# Mutating a nanobody against ketopantoate reductase

The target was the C-terminal region of ketopantoate reductase (PanE/ApbA) from the Terrabacteria group.

Target sequence: MLNVGVNQTCMVYGTTYGGVINEEEPHRTFISAMREVIAVANAEGIALSEKELNMYVSLIASLQPDLMPSMAQDRINKKPCEVDAFSGKLIELAERHGLHVPVNRFLNRQAKEIESEYI

Starting nanobody, numbered sequentially along the chain: EVQLVESGGGLVQPGGSLRLSCAASGYTYTFYVMGWYRQAPGKGREFVAAIFDFGSTDYADSVKGRFTISRDNSKNTVYLQMNSLRAEDTAVYYCAAYETDYGVKEYWGQGTQVTVSS

The two are predicted to dock like this:
């Protein structure tokens, strides 16, 4: 669930774990996407909070900064990915609860647009 | 208290254009995301367009290429230029503002009617 934010953000910005932690715009986008995930999870009855987000950020910050998650690697290799598997489900769940996830929607559409340039 | 007020709706012929405006008051900072949603009779509220405070935009597939969202951050105002209007664009259009700095907060206007009819 929390992987959606880091994977899509790195793919969309063409950056690494270090970039999503240290560069202002990728970082803000990553954090905001994660807060949307938390809101949807809470509506589904899953107890997530800023505590879990902070733990995950610390984990990402501990990785080698030049590494990148699988979706960002797929972009470099010009390989199609299944962006709908994660963000599509999140958007569907949000709609069921009358919630809005504009950051995740933006990331999903940008990732699809990048992928369409491969074909 | 945050208030969003839409304007610019009305009756227009197919192929025509309208420009919606939405001004926010009661908020001293720039909203992270502002956008537009619409609701046709008997349907749920659907996404139309969003614009981020850093300038990036997002559009629903049904409006891409016809609608253009823009914003004036100094006025906390968002605009929707709607061109090549079709009957299926008929709906109440709602302005939305969205903030994540201390958790997710959503703000909504009261809506403005857009009717595309011969």
């Amino acid at each position: 669930m929390l992987n959606v934010g880091v994977n899509q953000t790195c793919m969309v910005y063409g950056t690494t774990y270090g970039g999503v932690i240290n560069e202002e715009e990728p970082h803000r986008t990553f954090i905001s996407a994660m807060r949307e995930v938390i809101a949807v999870a809470n509506a589904e009855g899953i107890a997530l909070s800023e505590k879990e987000l902070n733990m995950y950020v610390s984990l990402i910050a501990s990785l080698q900064p030049d590494l990148m998650p699988s979706m960002a690697q797929d972009r470099i290799n010009k390989k199609p990915c299944e962006v709908d598997a994660f963000s599509g489900k999140l958007i569907e769940l949000a709609e069921r609860h009358g919630l809005h996830v504009p950051v995740n929607r933006f990331l999903n559409r940008q990732a699809k647009e990048i992928e369409s340039e491969y074909i | 208290e945050v208030q969003l007020v839409e304007s610019g709706g009305g009756l227009v012929q197919p192929g025509g254009s309208l420009r919606l405006s939405c001004a926010a008051s009661g908020y001293t900072y720039t909203f992270y995301v502002m956008g537009w949603y619409r609701q046709a009779p008997g349907k749920g509220r659907e996404f139309v367009a969003a614009i981020f405070d850093f300038g990036s935009t997002d559009y629903a597939d049904s409006v891409k290429g016809r609608f253009t969202i823009s914003r004036d951050n100094s006025k906390n105002t968002v605009y929707l230029q709607m061109n090549s209007l079709r009957a299926e664009d008929t709906a109440v259009y709602y302005c939305a503002a969205y903030e994540t700095d201390y958790g997710v907060k959503e703000y909504w206007g009261q809506g403005t009617q857009v009717t595309v009819s011969s």

All structures and binding effects described here were predicted by computation, not measured in a laboratory.

## Y98→K

In the binder's CDR3, Y98 lay against target E36, H100 and P102, hydrogen-bonding to E36 and the H100 backbone. Mutating it to lysine seemed to hurt predicted binding severely. No reliable pose emerged, but lysine probably could not replace a ring that both packed and bonded, even with an acid nearby.

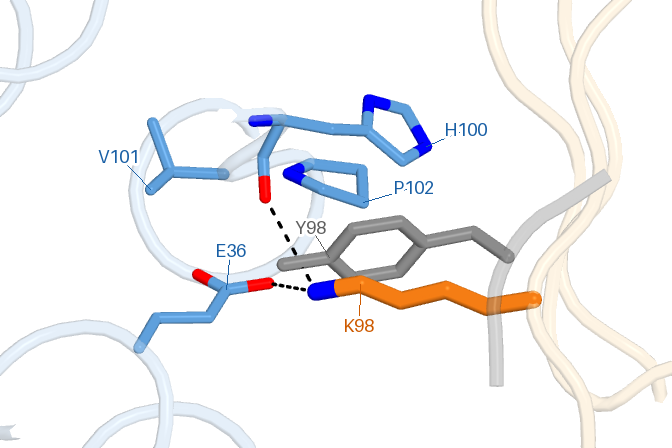
Y98→K near target E36, H100 and P102, with the old side chain gray, the new one orange and target residues blue. Throughout, dashed lines are the polar contacts of just the one model drawn; the text counts only contacts that most of the models share.

## S56→A and Y59→A

In CDR2, S56 touched target F106, and the Y59 backbone hydrogen-bonded to target R109. Relative to the current lead, still the starting nanobody, predicted binding was essentially unchanged. A56 kept the F106 contact while A59 only grazed R109, suggesting that neither original side chain was essential.

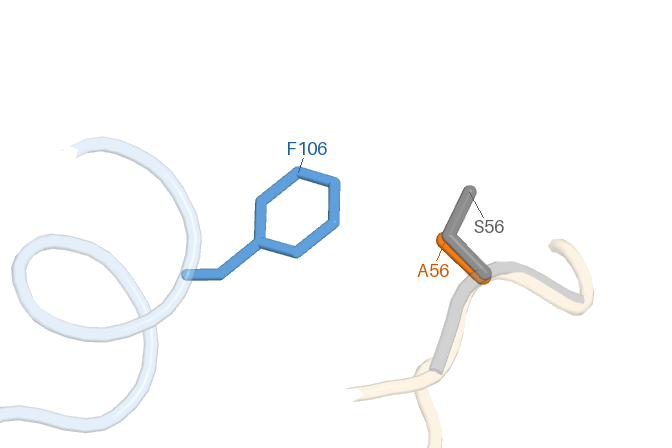
S56→A beside target F106.

## S56→A, Y102→F and G103→E

This mutant changed S56, beside target F106, and two CDR3 residues that skimmed target R35. The modeled complex suggested little change in binding. A56 still met F106, F102 brushed target R35 and E50, and E103 found no lasting partner, so both CDR3 positions appeared peripheral.

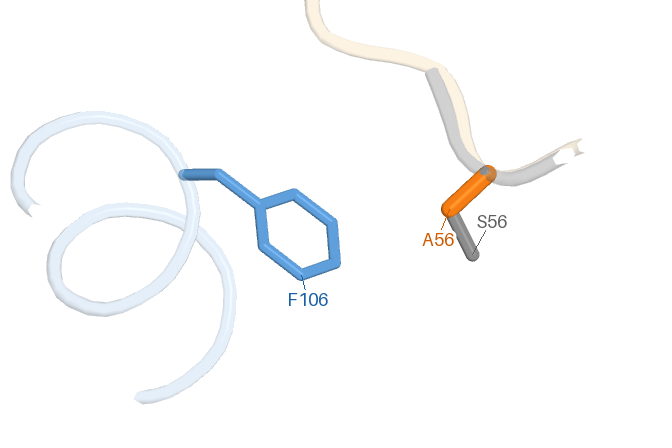
S56→A in the triple mutant, with target F106.

## F52→R and T100→E

F52 in CDR2 rested on target V103 and F106, while T100 in CDR3 hydrogen-bonded to target S32 and, through its backbone, R35. The pair of mutations seemed very harmful to predicted binding. The nanobody could not be placed with confidence. A charge on a hydrophobic patch was a plausible cause, though either mutation could have contributed.

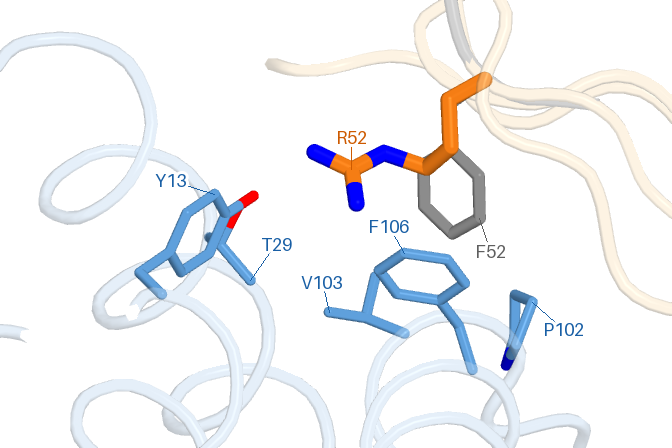
F52→R, overlaid on the earlier pose, near target P102, V103 and F106.

## D58→N and V104→L

D58 in CDR2 formed a salt bridge with target R109 and a hydrogen bond to the target's F106 backbone. V104 in CDR3 sat against target R35, E36 and A39. Computed binding deteriorated sharply. With no dependable pose, lost charge and added bulk both remained possible explanations.

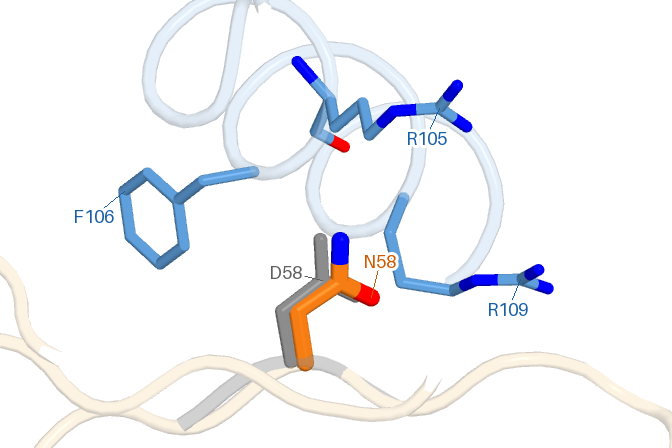
D58→N near target R105, F106 and R109.

## T57→A and D58→N

Here the mutation of D58, partner of target R109, accompanied one at T57, which hardly reached target F106 and Q110. Modeling suggested looser binding, and the pose was again uncertain. Two setbacks sharing D58→N pointed toward the salt bridge without isolating it.

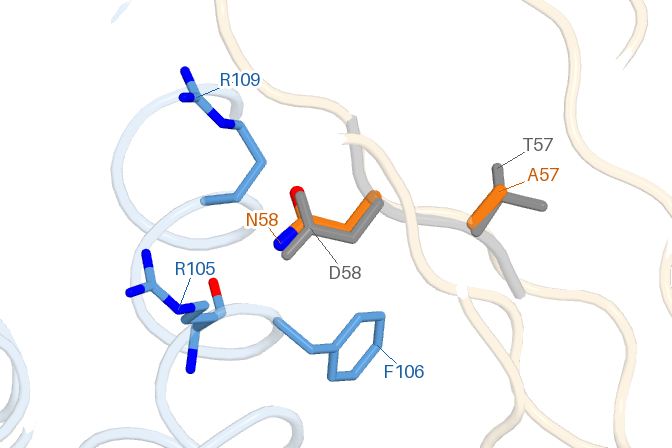
D58→N and T57→A near target R105, F106 and R109.

## T100→E

T100, hydrogen-bonded to target S32 and R35, was now mutated alone. This seemed to hurt predicted binding. E100 gained a salt bridge with target R28 but gave up S32, and binder Y98, D101 and E106 each lost a hydrogen bond. One new ion pair apparently could not repay the disturbance across CDR3.

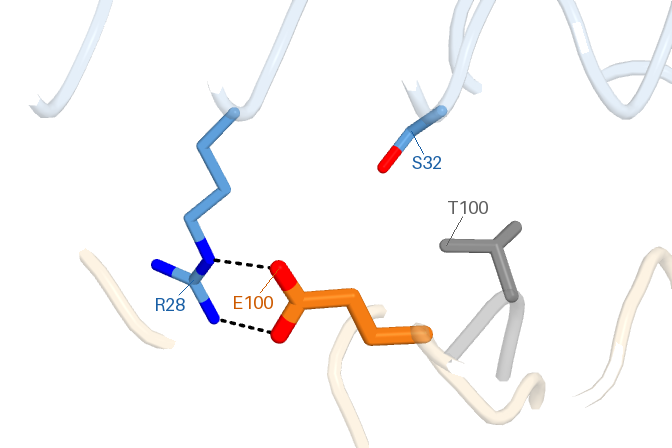
T100→E with target R28 and S32.

## S56→R

The small S56, lying against target F106, became a long, positive arginine. Relative to the current lead, predicted binding improved. R56 retained F106 and also reached target E25, adding packing and a salt bridge. Since alanine had seemed neutral here, the gain likely came from reach and charge. This mutant became the current lead.

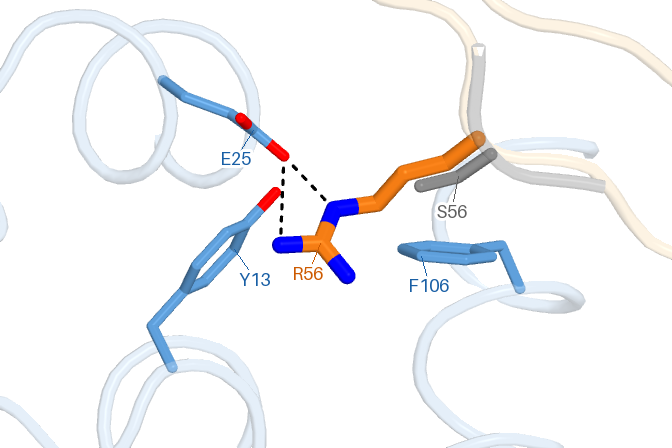
S56→R with target Y13, E25 and F106.

## D58→Q and Y59→A

Both binder residues held target R109, D58 by a salt bridge and Y59 through its backbone. The modeled complex suggested that the mutations loosened binding. Q58 packed on target R105, F106 and R109 and hydrogen-bonded to the target backbone, but both polar links to R109 disappeared. As Y59→A had been tolerated earlier, the missing charge was the likelier cause.

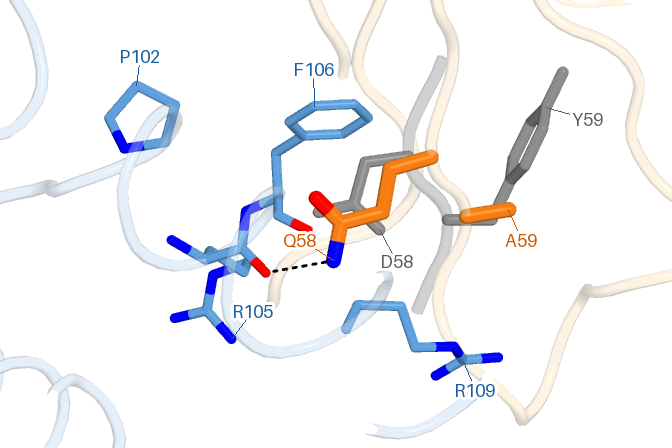
D58→Q and Y59→A near target R105, F106 and R109.

## Y102→G and E106→M

In CDR3, Y102 only brushed target R35, whereas E106 hydrogen-bonded to the side chain and backbone of target H100. Together the mutations seemed to help predicted binding. M106 lay against H100 without those bonds, G102 had no steady partner, and binder Y37 and Y98 lost their packing on H100. These contacts did not readily explain the gain. Both mutations joined the current lead.

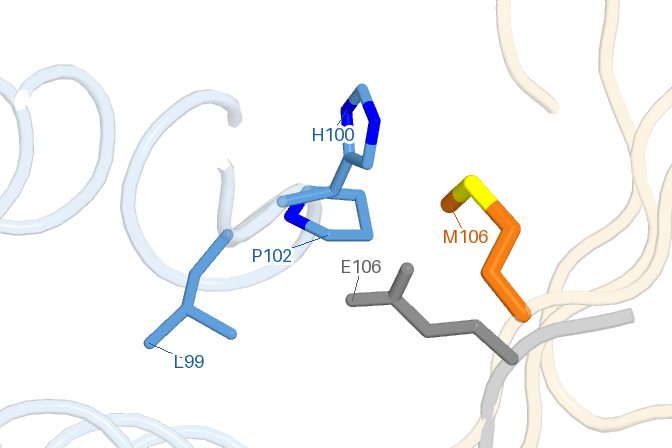
E106→M near target L99, H100 and P102.

## F52→I and D53→H

Binder F52 covered target V103 and F106, and its neighbor D53 formed a salt bridge with target R28. Predicted binding deteriorated greatly. I52 left that patch and H53 scarcely met R28, so CDR2 had probably lost a hydrophobic anchor and a charged one at once.

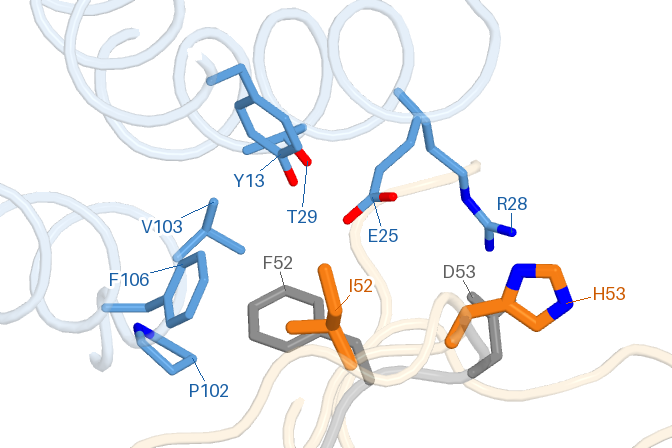
F52→I and D53→H near target R28, V103 and F106.

## Y32→S and D58→Y

Y32 in CDR1 leaned on target R28 and S32, hydrogen-bonding to the latter, while D58 paired with target R109. Modeling suggested much looser binding and gave no trustworthy pose. Losing the ring at 32, trading charge for bulk at 58, or both could have been responsible.

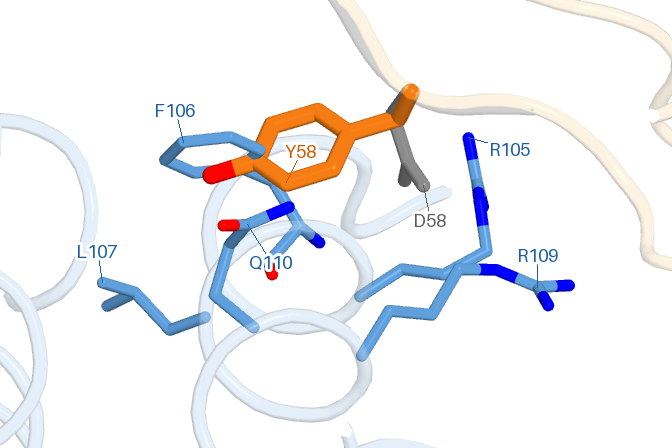
D58→Y, overlaid on the earlier pose, near target R105, F106 and R109.

## F52→G

This mutation removed only the F52 side chain, which had covered target V103 and F106. It seemed to damage predicted binding badly. G52 made no stable contact, and binder R56 lost its packing on target E25. The ring likely both filled the hydrophobic patch and positioned its neighbors.

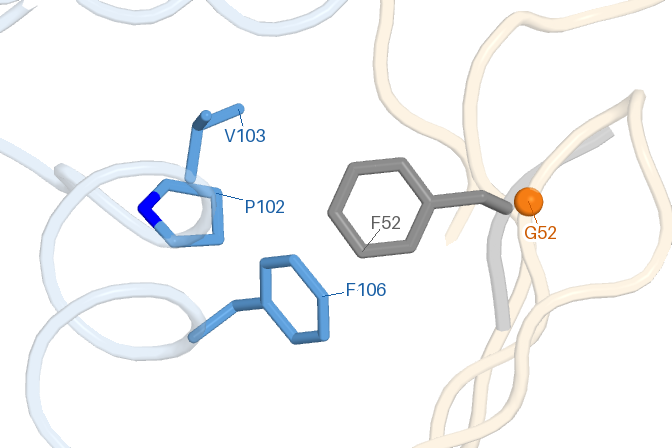
F52→G near target P102, V103 and F106.

## F52→Y, F54→E and D58→E

In CDR2, F52 touched target V103 and F106, F54 touched target E25, and D58 paired with target R109. Against the current lead, computed binding fell steeply. The nanobody adopted a different pose, with Y52 on target H100, P102 and R105, E54 paired with R109, and E58 with R105. The new salt bridges apparently did not make up for the original fit, though no single mutation could be blamed.

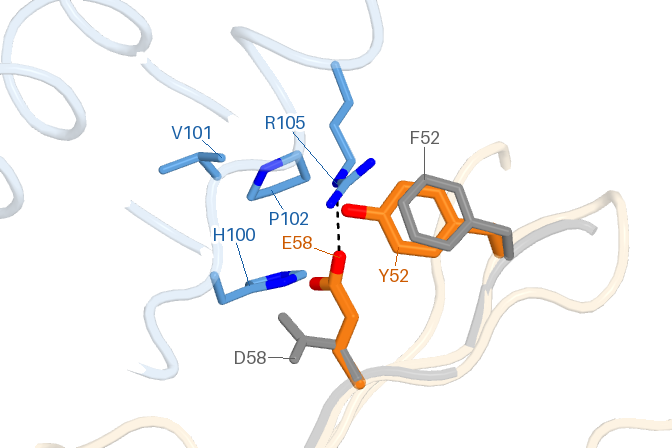
F52→Y and D58→E near target H100, P102 and R105, with the old binder overlaid on the new pose.

## V33→I, T57→A and Y59→F

V33 in CDR1 had no consistent contact, while in CDR2, T57 skimmed target F106 and Q110, and Y59 skimmed target R109. The modeled complex suggested tighter binding. I33 now reached target P102, whereas A57 and F59 stayed marginal. The added hydrophobic contact was a plausible reason, although it was not isolated and neighboring contacts also shifted. All three mutations were kept.

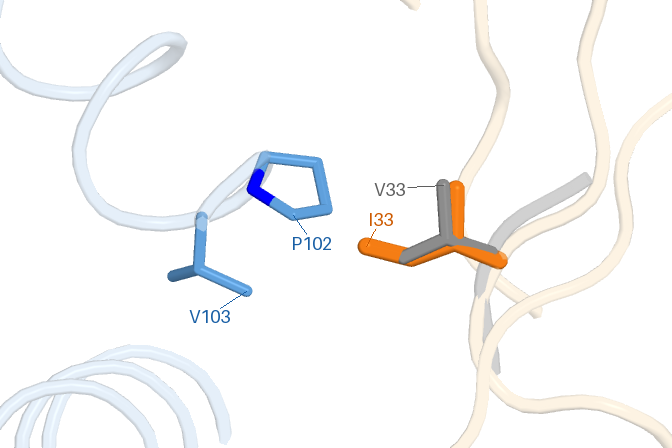
V33→I beside target P102 and V103.

## T100→R

Binder T100 now nestled against target S32 and R35. Arginine here seemed to hurt predicted binding greatly. R100 still touched S32 but brought its positive charge close to target R28 and R35, and binder Y32 and Y98 each lost a hydrogen bond. Repulsion probably contributed, but glutamate had also fared poorly, suggesting that the site preferred a small, neutral residue.

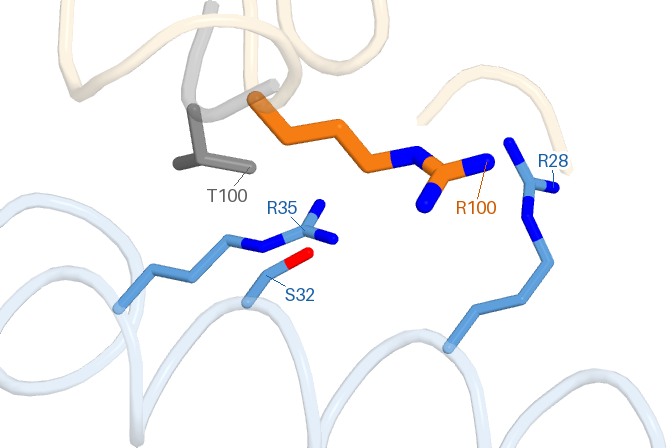
T100→R with target R28, S32 and R35.

## The final design and what this target favored

The best design carried V33→I, S56→R, T57→A, Y59→F, Y102→G and E106→M, and was predicted to bind far better than the starting nanobody.

Final sequence: EVQLVESGGGLVQPGGSLRLSCAASGYTYTFYIMGWYRQAPGKGREFVAAIFDFGRADFADSVKGRFTISRDNSKNTVYLQMNSLRAEDTAVYYCAAYETDGGVKMYWGQGTQVTVSS

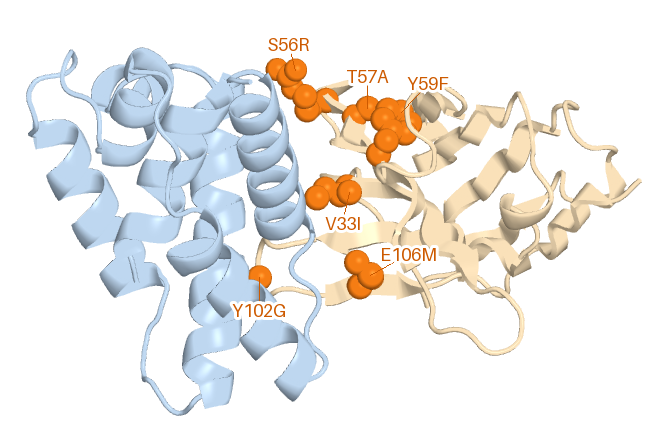
The final complex, with the target pale blue, the binder pale orange and side chains that differ from the start as orange spheres.

The predictions favored two aromatic anchors on the binder: F52 on target F106, and Y98 against target E36, H100 and P102. Around them they favored complementary charges, most clearly R56 opposite target E25. Combined mutants also supported keeping D58 opposite target R109, D53 opposite target R28, and Y32 against target R28 and S32. Hydrophobic I33 and M106 appeared to suit target P102, though each arrived with other mutations, and binder positions 57, 59, 102 and 103 looked tolerant.

The predictions disfavored replacing either aromatic anchor, placing a long, charged residue at binder position 100 and, probably, neutralizing D58. A new salt bridge improved modeled binding only where it added to the existing contacts without displacing them.